Researcher: How does an antibody grip a largely helical surface where acidic and basic side chains lie among hydrophobic ones? The target is a DUF190 domain-containing protein from Sciscionella.

Target sequence: MERVRLTIYVSDRETWHGAPLYAEIVHRARRAGLAGATVQHGIEGFGTHRRVHTEHVFRLNDELPMVITIVDEAEPVSEFVRDLEELPLEGMMTLEHVELLEH

Starting antibody Fv: VH: EVQLVESGGGLVQPGGSLRLSCAASGFKVNKLDYHWVRQAPGKGLEWVASISSNGGSTSYADSVKGRFTISADTSKNTAYLQMNSLRAEDTAVYYCARSINLLFPDSPRGIPFSYWGQGTLVTVSS VL: DIQMTQSPSSLSASVGDRVTITCRASQSIDSYLAWYQQKPGKAPKLLIYSASRLASGVPSRFSGSRSGTDFTLTISSLQPEDFATYYCQQYYSGYTFGQGTKVEIK

A model of the two together, with the target as the first chain:
Amino acid sequence: MERVRLTIYVSDRETWHGAPLYAEIVHRARRAGLAGATVQHGIEGFGTHRRVHTEHVFRLNDELPMVITIVDEAEPVSEFVRDLEELPLEGMMTLEHVELLEH
Amino acid sequence: EVQLVESGGGLVQPGGSLRLSCAASGFKVNKLDYHWVRQAPGKGLEWVASISSNGGSTSYADSVKGRFTISADTSKNTAYLQMNSLRAEDTAVYYCARSINLLFPDSPRGIPFSYWGQGTLVTVSS
Amino acid sequence: DIQMTQSPSSLSASVGDRVTITCRASQSIDSYLAWYQQKPGKAPKLLIYSASRLASGVPSRFSGSRSGTDFTLTISSLQPEDFATYYCQQYYSGYTFGQGTKVEIK
């Protein structure tokens, strides 16, 4: 079975209907029956807005980068990306083809 | 909001030619295939042709090989179906469809069709 | 070429009935099978992919299963909006649709 790693970059401040956008993406992954999704806090970074995002700066409107990683079969991930099309994703999505090691 | 709009259908004589267009809008991802599927009046669905969104890979049903050519223009977000040597049995509603395809580039498998236009009617009659 | 044989060609059922439609592949296609719904005058809509996975937004009364080269679409409790024609499609190698099953509400 062909497997892929989908990586989704969002800000912790982005929302969908009052909830954090990263949380909505994880909920959709669970409802789609994907094997799992991992969310990581970014410590520092910048994206298409050219503003450096860091957890070290105290501000009322500070944004932290969030990275969502999904590893699963290419076909259900293809359908998941279709499901995400209605969301206001401004960050990058990247795709890597991977080989699952048996253990 | 994503849309697929077919155009170019009409009445044509046997042996004639017709070019269909499928204009795509609102798609955010770049890993999308185009498909043409036809449905003769009162009949079932028949896959006709597919092309990767970058135009690098095409495939055809045996019933249309050598007569039909699928193409895509990524700068216009449009796919085309050139139909030559038309026959009465080519009479159908022609649907444009799309798939987000994350399979490996050389995969022998397809992906089901998640997006569909409303179709354009082609009638081949004397 | 892979042939898809769908049965029955038509059926009539009442609201609330459990409806089962079958599709048989002429060779192994693993689980690379989809089901579509098409209402009169409209484009098809994807219901099931990978034999048993529900497409986003599709009601849970629809389900799919596989036994070897036999595939089944089940509607657990038929609703008035479910009268339509249903097609299976293999996508293991190329694309082949079944002939369709028309579901009529009594």

Modeller: Every structure and outcome here comes from prediction, not measurement. HC and LC mark the binder's heavy and light chains, each numbered sequentially; residues without a chain label are the target's. Each design is compared with the baseline, the best so far.

Researcher: What comes of HC Phe104Gln + HC Ser107Val + LC Tyr49His + LC Tyr91Lys?

Modeller: The calculation disfavors it. LC Lys91 makes a salt bridge with Glu75 in place of tyrosine's hydrogen bond and packing, while LC His49 loses contact with Glu75. HC Val107 cannot keep serine's hydrogen bond to Glu2, though HC Gln104 preserves the old contacts. No single replacement can be blamed.

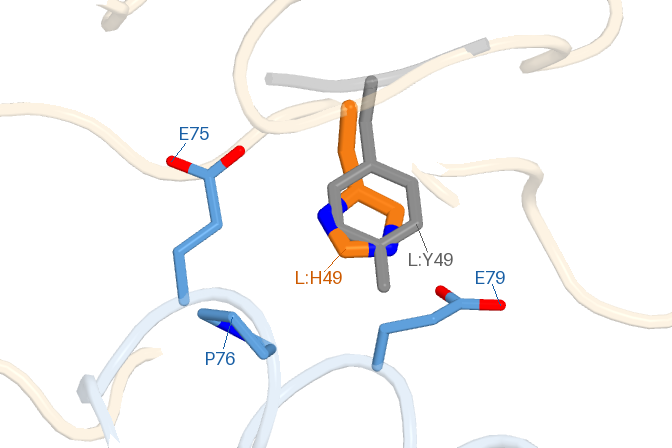
LC Tyr49His beside Glu75, Pro76 and Glu79, with the old side chain gray, the new one orange and target residues blue. Throughout, dashed lines are the polar contacts of just the one model drawn; a bond that most other predictions lack is treated as absent in the text.

Researcher: And LC Ala55Leu?

Modeller: It is computed to be strongly unfavorable. This CDR-L2 alanine only grazes Glu79 and Arg82. Leucine may sit poorly beside those charges, but there is no reliable predicted structure to confirm that.

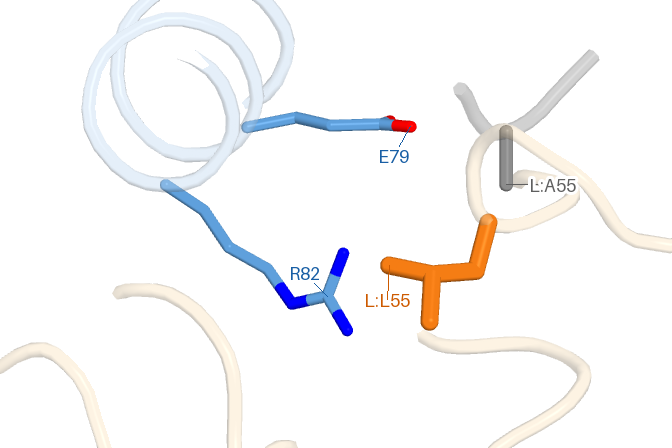
LC Ala55Leu near Glu79 and Arg82.

Researcher: What about HC Phe104Pro + HC Ile111Met + LC Tyr32Arg + LC Tyr49Phe?

Modeller: This design is favored and becomes the baseline. In CDR-L1, LC Arg32 exchanges packing against Met1 for a salt bridge with Glu2, and LC Ser50 gains a hydrogen bond to Glu75, which HC Met111 still touches. These gains may outweigh two losses: HC Pro104 lacks the backbone bond to Glu2, and framework LC Phe49 leaves Glu75.

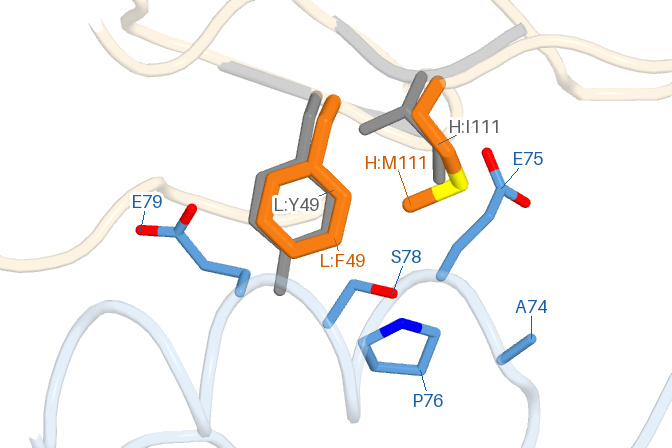
LC Tyr49Phe + HC Ile111Met around Glu75, Pro76 and Glu79.

Researcher: How does HC Pro104Trp + HC Tyr115Arg + LC Phe49Ile + LC Arg53Gly fare?

Modeller: It is computed to be about neutral, so the baseline stays. HC Trp104 adds hydrogen bonds to Glu2 and Arg3, and HC Arg115 replaces tyrosine's contacts with a salt bridge to Glu85. Perhaps offsetting this, both LC replacements give up Pro76, and LC Arg32 loses Glu2.

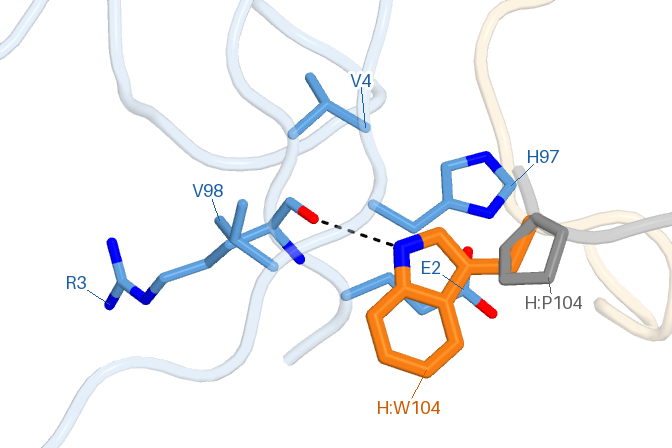
HC Pro104Trp with Glu2, Arg3 and His97.

Researcher: What does HC Ile100Asn do?

Modeller: The calculation disfavors it. This CDR-H3 isoleucine rests against Ser78, Val81 and Arg82. Asparagine hydrogen-bonds to Ser78 but abandons the other two, suggesting that nonpolar coverage of the helix matters more here.

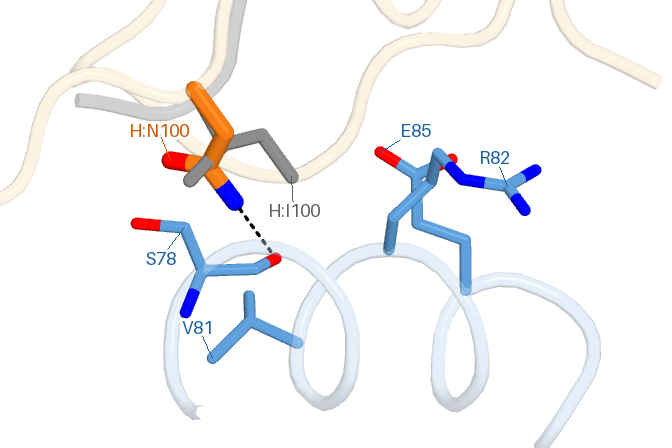
HC Ile100Asn facing Ser78, Val81 and Arg82.

Researcher: And HC Val29Leu + LC Ser56Lys?

Modeller: The pair is neither favored nor disfavored, and is not kept. HC Leu29 firms up a marginal contact with Val81. LC Lys56 turns a hydrogen bond with Asp83 into a salt bridge but approaches Arg28, whose repulsion may cancel the gains.

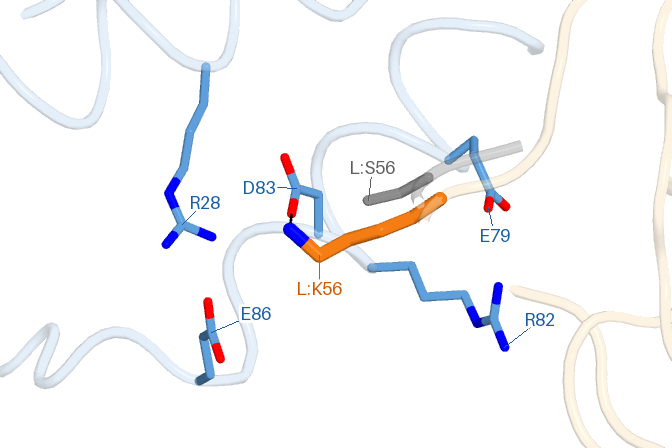
LC Ser56Lys among Arg28, Glu79 and Asp83.

Researcher: What about HC Asn101Ser + LC Arg32Glu + LC Ala55Gly + LC Ser56Tyr?

Modeller: That combination is computed to be unfavorable. LC Glu32 forfeits the Glu2 salt bridge and puts negative charge near Glu75, a plausible cost. LC Gly55 loses its faint contact, LC Tyr56 reaches Arg82, Asp83 and Glu86, and HC Ser101 remains peripheral. Their effects cannot be separated.

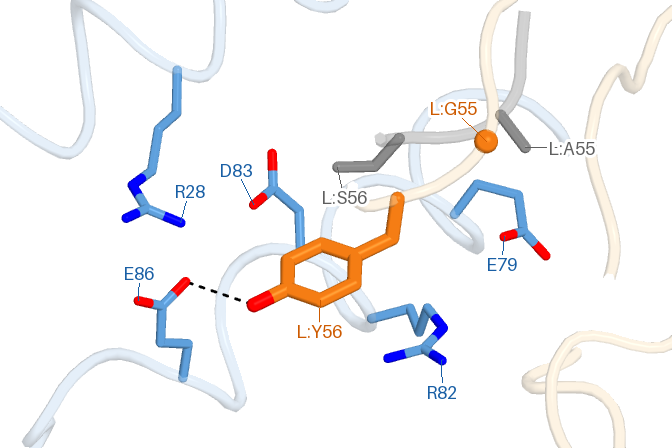
LC Ser56Tyr + LC Ala55Gly near Glu79, Arg82, Asp83 and Glu86.

Researcher: And LC Ser56Glu alone?

Modeller: It is disfavored by the calculation. Glutamate pairs with Arg31 but brings a like charge to Asp83, serine's hydrogen-bond partner, and loses the backbone bond to Glu79. The new salt bridge apparently cannot compensate.

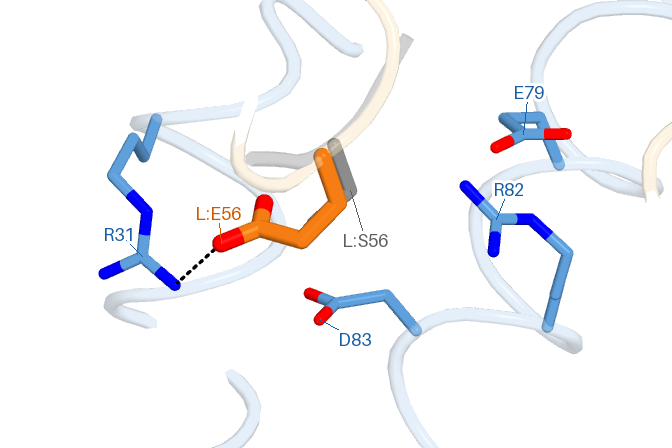
LC Ser56Glu with Arg31, Glu79 and Asp83.

Researcher: How does LC Ala55Arg + LC Ser56Tyr do?

Modeller: The calculation favors it, and both replacements carry forward. Where alanine hardly reaches Glu79, LC Arg55 forms a salt bridge, also lying against Arg82 despite their shared charge. LC Tyr56 trades serine's bonds to Glu79 and Asp83 for packing and a hydrogen bond with Arg31. Either or both could account for the gain.

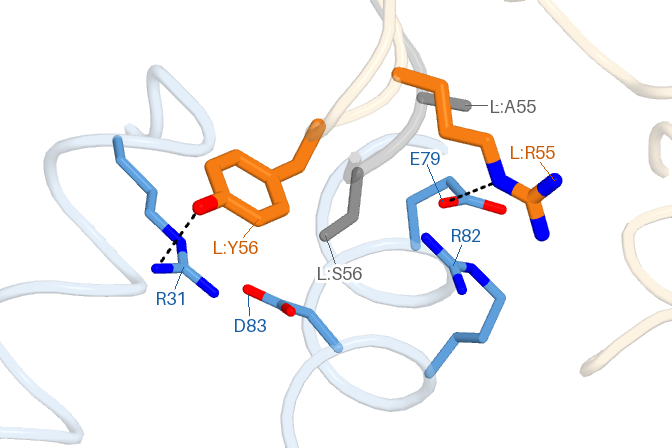
LC Ala55Arg + LC Ser56Tyr beside Arg31, Glu79, Arg82 and Asp83.

Researcher: What about HC Leu103Tyr?

Modeller: The computed outcome is essentially unchanged, so leucine stays. Tyrosine extends the contact from Glu2 to Ala74 and Glu75, but neighboring HC Leu102 loses its backbone bond to His97, and HC Lys31 leaves Leu95. The exchanges seem to balance.

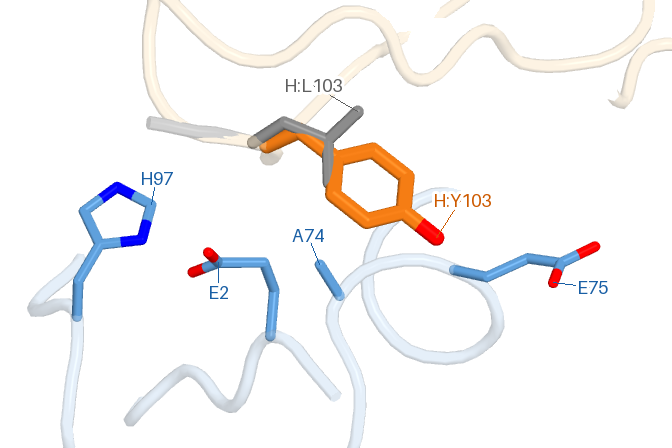
HC Leu103Tyr near Glu2, Ala74, Glu75 and His97.

Researcher: And HC Pro112Ile?

Modeller: It is computed to be favorable and joins the baseline. Proline makes no consistent contact, whereas isoleucine lies against Glu75 and Glu79. Salt bridges also appear from HC Arg109 to Glu75 and from LC Arg32 to Glu73, although some packing on Glu2 goes. Removing proline's backbone constraint may let CDR-H3 settle against the helix.

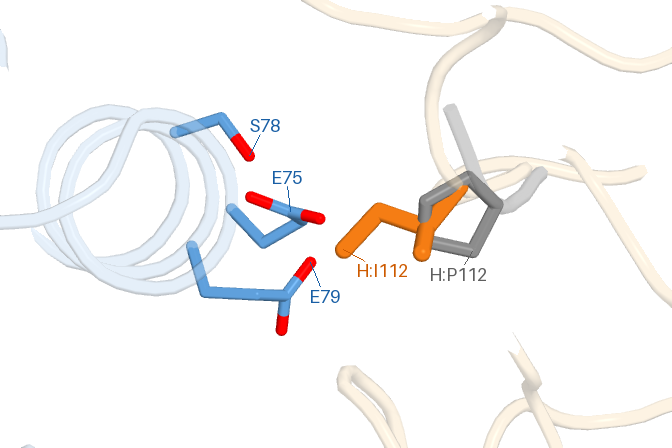
HC Pro112Ile facing Glu75, Ser78 and Glu79.

Researcher: What happens with HC Leu103Gly + LC Arg55Ala?

Modeller: The calculation strongly disfavors it. LC Ala55 cannot keep the Glu79 salt bridge, and both HC Arg109 and HC Ile112 lose Glu75. HC Leu103 has little contact to surrender, which points toward the missing arginine, though glycine could also loosen the loop.

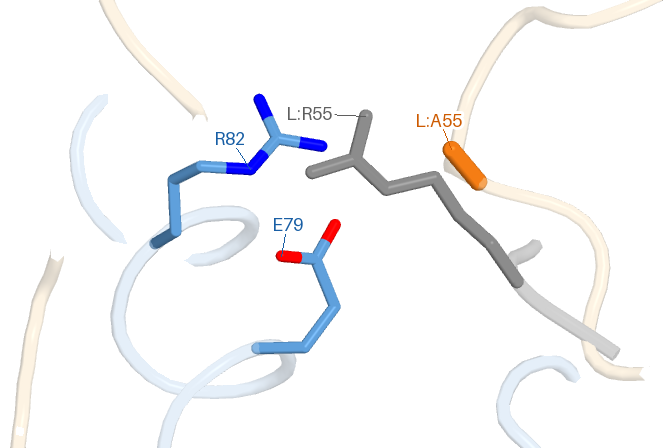
LC Arg55Ala beside Glu79 and Arg82.

Researcher: How does HC Leu103Tyr fare on the present baseline?

Modeller: Here it is disfavored. Tyrosine strengthens a glancing contact with Ala74, but the two salt bridges that accompany HC Ile112 disappear, along with that residue's packing on Glu75. A previously neutral replacement seems costly once there are different contacts to disturb.

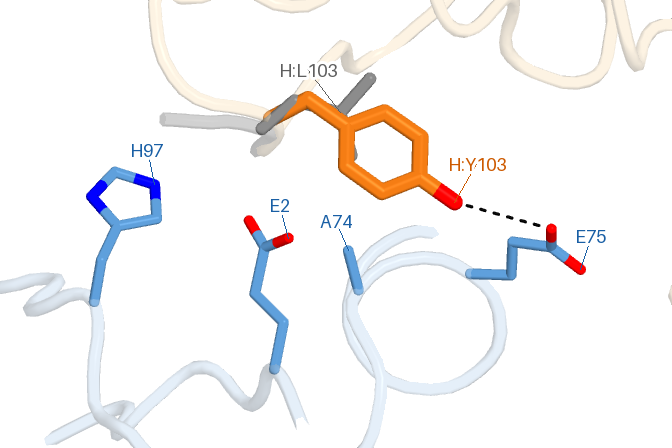
HC Leu103Tyr with Glu2, Ala74, Glu75 and His97.

Researcher: And HC Ile100Met + LC Arg55Asn?

Modeller: This pair is computed to be very unfavorable. HC Met100 retains Ser78 and Val81 but loses Arg82. The shorter, neutral LC Asn55 merely brushes Glu79 and Arg82, with no salt bridge. Both may weaken the hold on this helix.

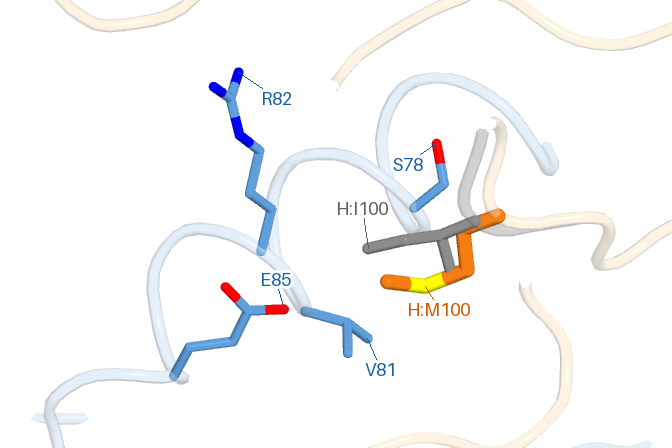
HC Ile100Met near Ser78, Val81 and Arg82.

Researcher: What about HC Leu102Met + HC Pro105His + LC Arg32Asn + LC Arg55Tyr?

Modeller: It is heavily disfavored by the calculation. HC Met102 adds contacts with Ala74 and Val81, while HC His105, like proline, has no stable partner. LC Asn32 loses salt bridges to Glu73 and Glu75, and LC Tyr55 loses the one to Glu79 despite hydrogen-bonding to Arg82. Extra packing probably cannot replace those charge pairs.

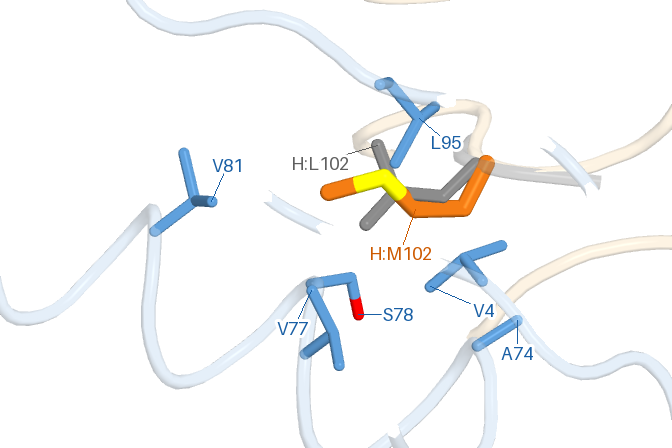
HC Leu102Met among Ala74, Val77, Ser78, Val81 and Leu95.

Researcher: Which design is best overall?

Modeller: The one carrying HC Phe104Pro + HC Ile111Met + HC Pro112Ile + LC Tyr32Arg + LC Tyr49Phe + LC Ala55Arg + LC Ser56Tyr. It is strongly favored over the start, with a confidently predicted interface, though whether it really binds is unknown.

Its sequence: VH: EVQLVESGGGLVQPGGSLRLSCAASGFKVNKLDYHWVRQAPGKGLEWVASISSNGGSTSYADSVKGRFTISADTSKNTAYLQMNSLRAEDTAVYYCARSINLLPPDSPRGMIFSYWGQGTLVTVSS VL: DIQMTQSPSSLSASVGDRVTITCRASQSIDSRLAWYQQKPGKAPKLLIFSASRLRYGVPSRFSGSRSGTDFTLTISSLQPEDFATYYCQQYYSGYTFGQGTKVEIK

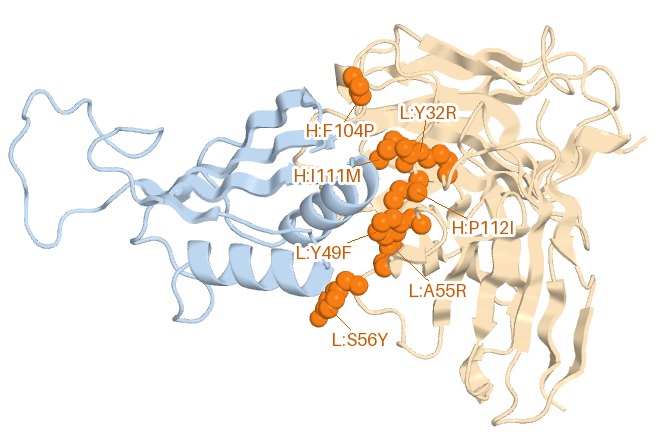
The whole final complex, with the target pale blue, the binder pale orange and side chains that differ from the start as orange spheres.

Researcher: So what does this target want from a binder?

Modeller: The predictions favor nonpolar CDR-H3 side chains along the helix: HC Ile100 on Ser78, Val81 and Arg82, HC Leu102 on Val77 and Leu95, and HC Ile112 on Glu75 and Glu79. Single replacements support both isoleucines.

Around these, they favor arginines that reach the acidic residues: LC Arg55 to Glu79, LC Arg32 to Glu73 and Glu75, and HC Arg109 to Glu2 and Glu75. Every design that removes LC Arg55 is strongly disfavored, although each carries other replacements too. Tyrosines add packing and hydrogen bonds, LC Tyr91 with Glu75 and HC Tyr115 with Glu85.

The predictions argue against a short polar residue at HC position 100, leucine at LC position 55, acidic side chains near Asp83 and probably Glu75, and bulk at HC position 103 that comes at the expense of existing salt bridges.